# Mutations in a minibinder against a bacterial adenosine monophosphate-protein transferase

The binder covered a surface of loops and helices on its target, a bacterial adenosine monophosphate-protein transferase. That surface included an acidic patch near the N-terminus, a central loop carrying aromatic residues, and a helix and tail at the C-terminus. All structures and binding effects described here were predicted by computation, not measured.

Target sequence: MQLTTVKIDKPEDINFILGQSHFIKTVEDIHETLVQSVPGIKFGLAFCEASGAMLVRWTGTDESMIELAKRNALALSAGHSFILFLGAGFFPVNILNAIKMVPEVCRIFCATSNPVEVVIAETDQGRGIMGVIDGAKSQGVEDANGIAWRKELLRKIGYKL

Starting binder sequence: SDEIEAEARARRGDVPERLRVFAQRVRDPRTGRRVVQVGIILVANGNRFELAFNDLRRALRAVRGLAEFLADASPEIQDVLARLEDFLRESQ

The 92-residue binder met this surface mainly through its four strands and first helix. Each variant was built on and compared with the baseline, the best design up to that point.

## 1. Q37R

Q37R was expected to leave affinity essentially unchanged. On binder strand 3, Gln37 had only grazed the target's Val38 and Pro39. The longer arginine hydrogen-bonded to the target's Gly89 backbone and lay against Phe90, but these contacts brought no clear net benefit. The starting design remained the baseline.

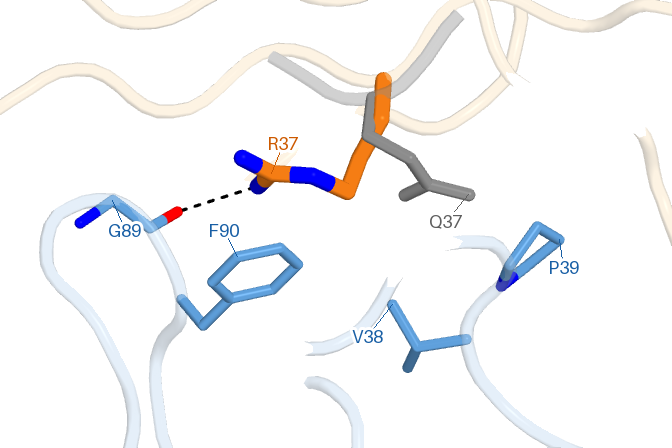
Q37R near target Val38, Pro39, Gly89 and Phe90, with the old side chain gray, the new one orange and target residues blue. The close-ups each come from a single predicted structure, whose polar contacts are dashed; a bond that most other predictions lack is treated as absent in the text.

## 2. I41V, A44V and E50Q

Together, I41V, A44V and E50Q were expected to reduce affinity sharply. On strand 3, Val41 kept isoleucine's contact with target Asp13 but lost Phe91, while Val44 largely lost alanine's contact with target Trp149. On strand 4, Gln50 retained glutamate's hydrogen bonds to target Asn15 and Ser113. Poorer nonpolar packing may have contributed, as may the loss of the glutamate's charge.

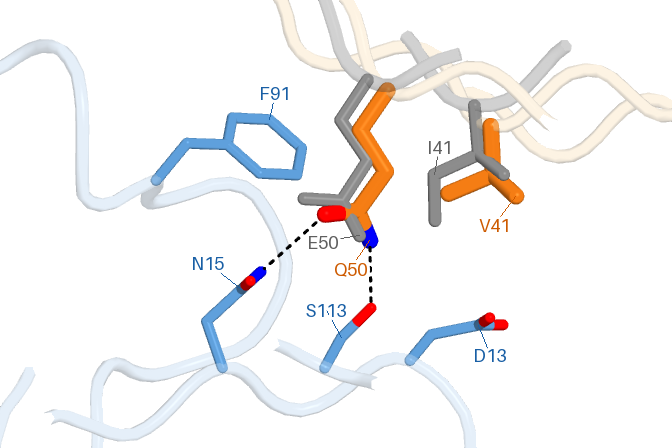
E50Q and I41V with target Asp13, Asn15, Phe91 and Ser113.

## 3. D28T, R48S and E50L

A large reduction in affinity was expected for D28T, R48S and E50L, and the complex could not be modelled reliably. In the baseline, binder Asp28 touched target Pro39. On strand 4, Arg48 formed a salt bridge with target Asp13 and hydrogen-bonded to Ser113, while Glu50 bonded to Asn15 and Ser113. Serine is short and uncharged, and leucine's side chain cannot hydrogen-bond, so this network was probably disrupted.

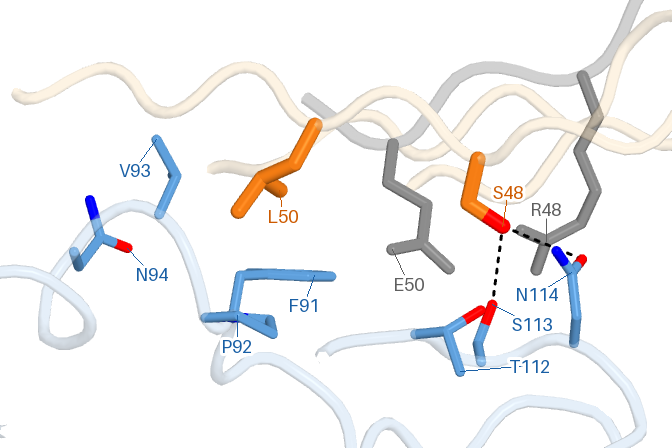
E50L and R48S with target Phe91, Val93, Asn94 and Ser113.

## 4. E3Q

With E3Q, no appreciable change in affinity was expected. Glu3, on binder strand 1, had brushed target Lys42, and the neutral glutamine made no lasting contact. This peripheral charge apparently mattered little, and the baseline was retained.

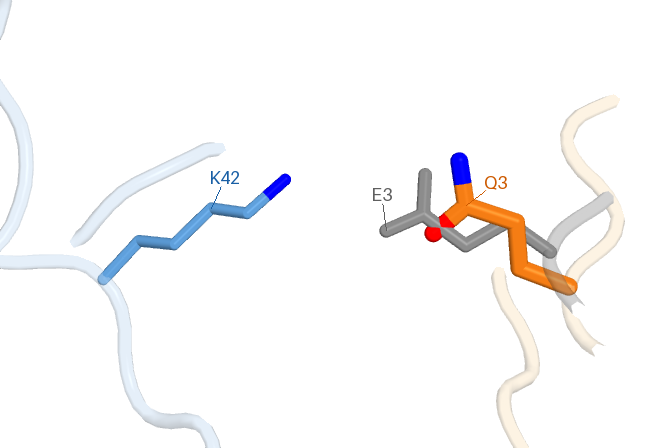
E3Q beside target Lys42.

## 5. I40M, R48M and F53M

The combination of I40M, R48M and F53M was expected to reduce affinity greatly, and yielded no dependable bound structure. Binder Ile40 had scarcely reached target Phe91, whereas Phe53, on strand 4, had rested against target Tyr159. Methionine could supply neither that aromatic ring nor the charge that paired Arg48 with target Asp13. Either loss could have contributed.

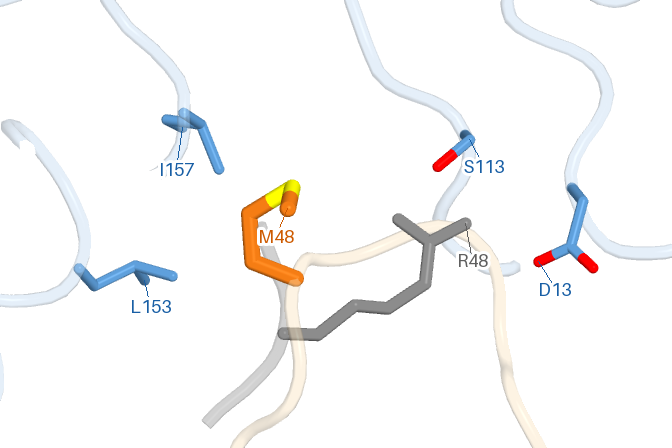
R48M with target Asp13, Ser113, Leu153 and Ile157.

## 6. E3D, I41E and L42A

E3D, I41E and L42A were expected to reduce affinity substantially. On strand 3, Glu41 replaced a nonpolar contact with a negative charge close to target Asp13, and Ala42 no longer reached target Leu153. Binder Arg9 and Arg18 also lost their salt bridges to target Glu12, while Asp3 stayed clear of the target. Charge repulsion and lost packing were plausible causes.

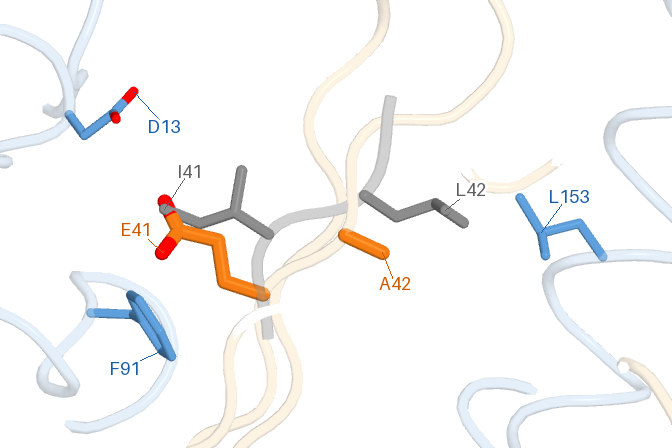
I41E and L42A with target Asp13, Phe91 and Leu153.

## 7. R18F, I40H and R48K

For R18F, I40H and R48K, the expectation was much lower affinity, with the binder's placement left uncertain. Phenylalanine could not reproduce the salt bridges from Arg18, on strand 2, to target Glu12 and Asp13. His40 put a polar ring near target Phe91. Lys48 preserved the positive charge but lacked arginine's broad hydrogen-bonding group; whether lysine alone would be tolerated remained unresolved.

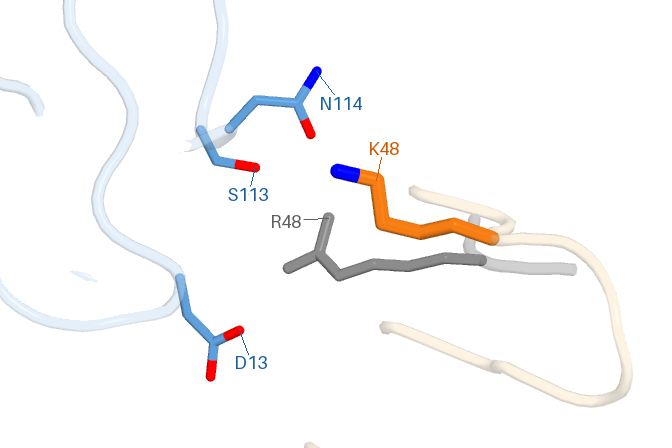
R48K, laid onto the baseline pose, with target Asp13, Ser113 and Asn114.

## 8. E3R, F53Q and E68K

Affinity was expected to fall with E3R, F53Q and E68K. Binder Gln53 lost phenylalanine's contact with target Tyr159, and Lys68, on helix 1, lost glutamate's salt bridge to target Lys156. Arg3 also brought a positive charge near target Lys42. Each change was chemically unfavorable, but their shares could not be separated.

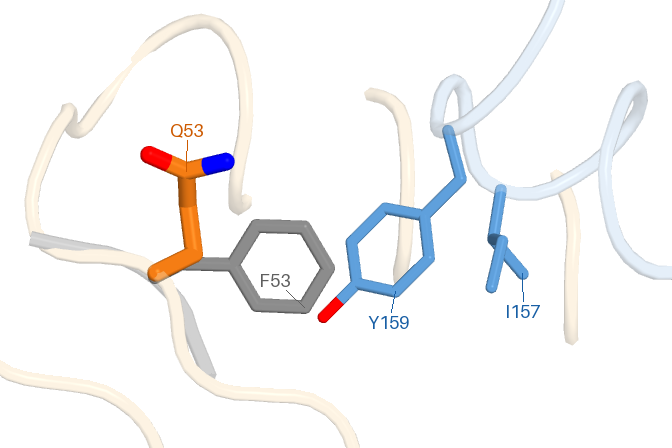
F53Q with target Ile157 and Tyr159.

## 9. G39Q

G39Q was expected to reduce affinity. Binder Gly39, on strand 3, had lain at the edge of contact with target Gly89 and Phe91. Glutamine pressed against both and hydrogen-bonded to the Gly89 backbone, but binder Ile41 lost its contact with Phe91. The added side chain may have crowded a space better suited to glycine.

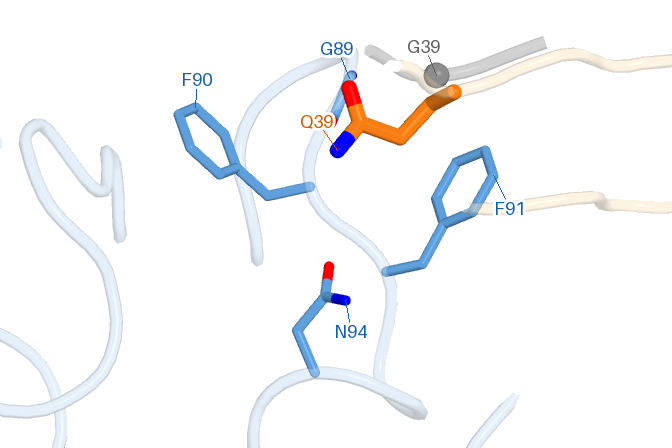
G39Q with target Gly89, Phe90, Phe91 and Asn94.

## 10. N45D, E68K and F69R

N45D, E68K and F69R together were expected to lower affinity. On binder helix 1, Phe69 had nestled among target Trp149, Glu152, Leu153 and Lys156; arginine kept only Trp149. Lys68 again lacked the salt bridge to Lys156. In a binder loop, Asp45 added a hydrogen bond to Trp149, which apparently did not offset these losses.

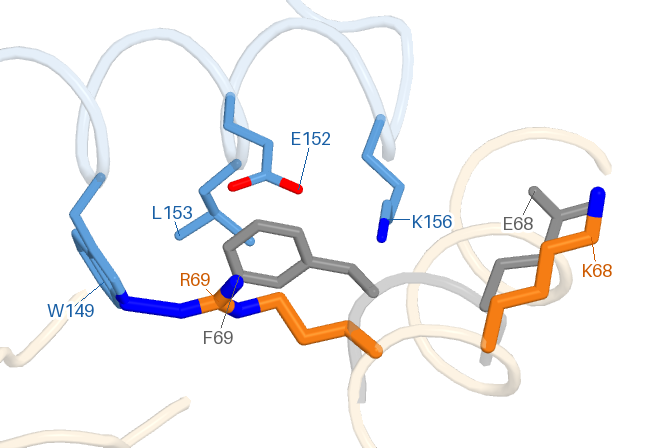
F69R and E68K with target Trp149, Glu152, Leu153 and Lys156.

## 11. Q24R, A52P and E85L

Q24R, A52P and E85L were expected to enhance affinity, and this variant became the baseline. On strand 2, Arg24 exchanged glutamine's hydrogen bond to the target's Gly40 backbone for one to the Gly89 backbone, and leaned against Phe90.

On strand 4, Pro52 kept alanine's contact with target Phe91 and its backbone hydrogen bond to Tyr159, and also reached Val93 and Asn94. Its ring offered more nonpolar surface and may have stiffened the strand. Leu85, on helix 2, made no persistent target contact. The gain could not be assigned to any one mutation.

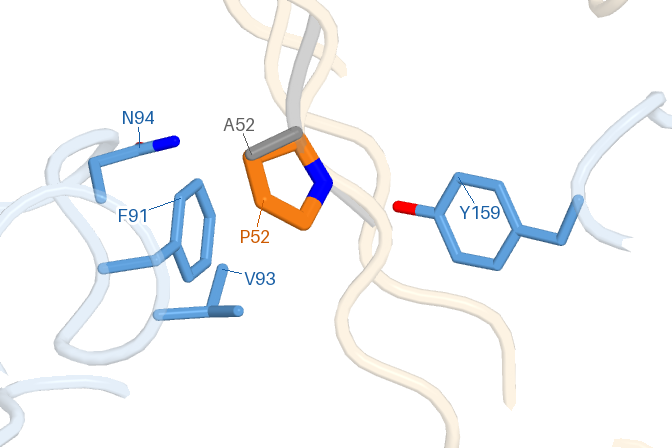
A52P with target Phe91, Val93, Asn94 and Tyr159.

## 12. R18L

On its own, R18L was expected to reduce affinity. Leucine lost arginine's salt bridges to target Glu12 and Asp13, and binder Arg9 also parted from Glu12. As with the earlier variant containing Phe18, the result suggested that this acidic patch favored a positive side chain over a nonpolar one.

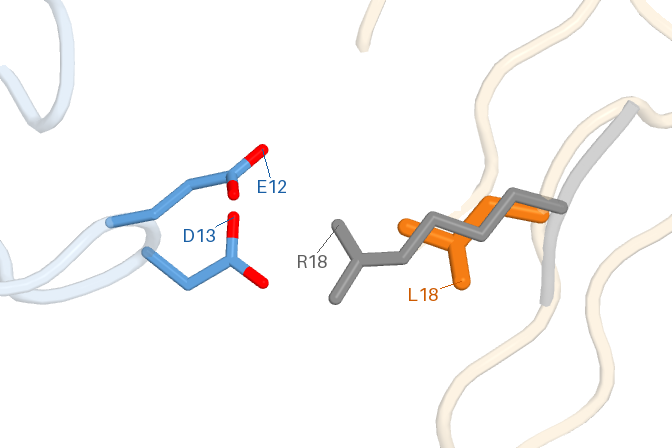
R18L with target Glu12 and Asp13.

## 13. R30A

Enhanced affinity was expected from R30A, which was carried into the baseline. Arg30, in a binder loop, had only skimmed target Gln36, and alanine made no stable contact. Elsewhere, binder Asn54 gained a hydrogen bond to target Asn94, while Ile41 lost contact with Phe91. These shifts did not clearly explain the improvement.

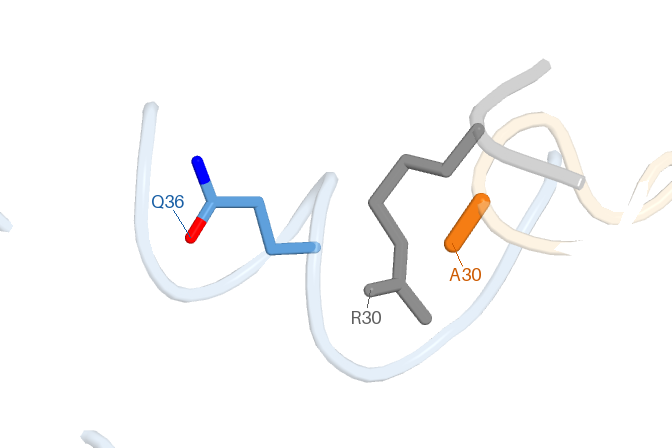
R30A beside target Gln36.

## 14. Q37R

Introduced into the updated baseline, Q37R was expected to reduce affinity severely. Binder Gln37 now hydrogen-bonded to the target's Pro39 backbone, whereas arginine only grazed target Ser37, Val38 and Pro39. In the first variant, Arg37 had reached target Gly89 and Phe90, a site since taken by binder Arg24. Competition for that site, together with the lost hydrogen bond, could explain why a previously neutral mutation became costly.

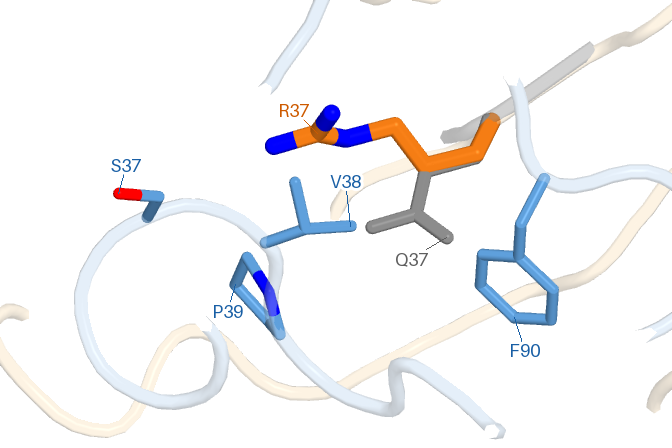
Q37R with target Ser37, Val38, Pro39 and Phe90.

## 15. F22L, E50Y and R61E

A steep drop in affinity was expected with F22L, E50Y and R61E. Binder Leu22 preserved phenylalanine's contacts with target Ala88 and Gly89. Tyr50 still bonded to target Ser113 but lost Asn15, and Glu61, on helix 1, lost arginine's contact with target Gly158. Hydrogen bonds from binder Arg24, Arg48 and Asn54 to the target also disappeared, suggesting a wider disturbance of the interface.

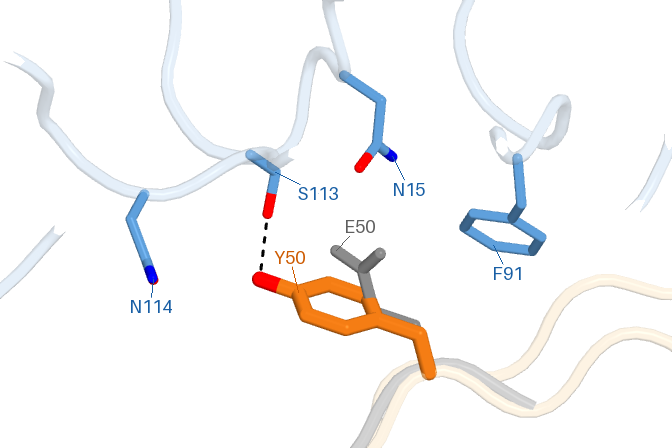
E50Y with target Asn15, Phe91, Ser113 and Asn114.

## Final design and target preferences

The best design was variant 13, carrying Q24R, R30A, A52P and E85L. Its interface was modelled with confidence, and its predicted affinity was far higher than that of the starting design.

Final binder sequence: SDEIEAEARARRGDVPERLRVFARRVRDPATGRRVVQVGIILVANGNRFELPFNDLRRALRAVRGLAEFLADASPEIQDVLARLLDFLRESQ

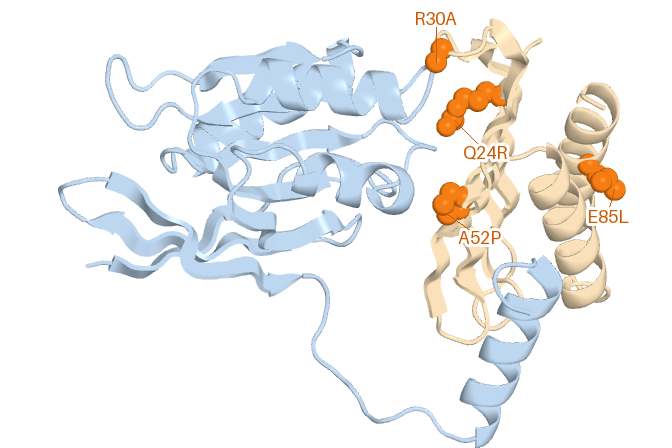
The final complex, with the target pale blue, the binder pale orange and side chains that differ from the start as orange spheres.

At the target's acidic Glu12 and Asp13, the predictions favored arginines at binder positions 9, 18, 20 and 48, with Glu50 bonding to target Asn15 and Ser113. Only Arg18 was tested alone, although every variant that altered Arg48 or Glu50 fared much worse.

Along the target's C-terminal helix and tail, the favored design presented nonpolar side chains: Leu42, Ala44, Phe49 and Phe69 toward Trp149 and Leu153, and Leu51, Phe53, Ala62 and Leu66 toward Ile157 and Tyr159. Binder Glu68 complemented target Lys156. Around the target's Gly89–Val93 stretch, the predictions favored a long hydrogen-bond donor in Arg24, a compact ring in Pro52 and no side chain at binder position 39. Alanine was preferred to arginine in the loop at position 30.

The predictions argued against glutamine at binder position 39 and against arginine at position 37 once Arg24 was present. With less certainty, because the mutations came in groups, they also disfavored like charges facing target Asp13 or Lys156, and smaller or polar replacements for the binder's nonpolar contacts.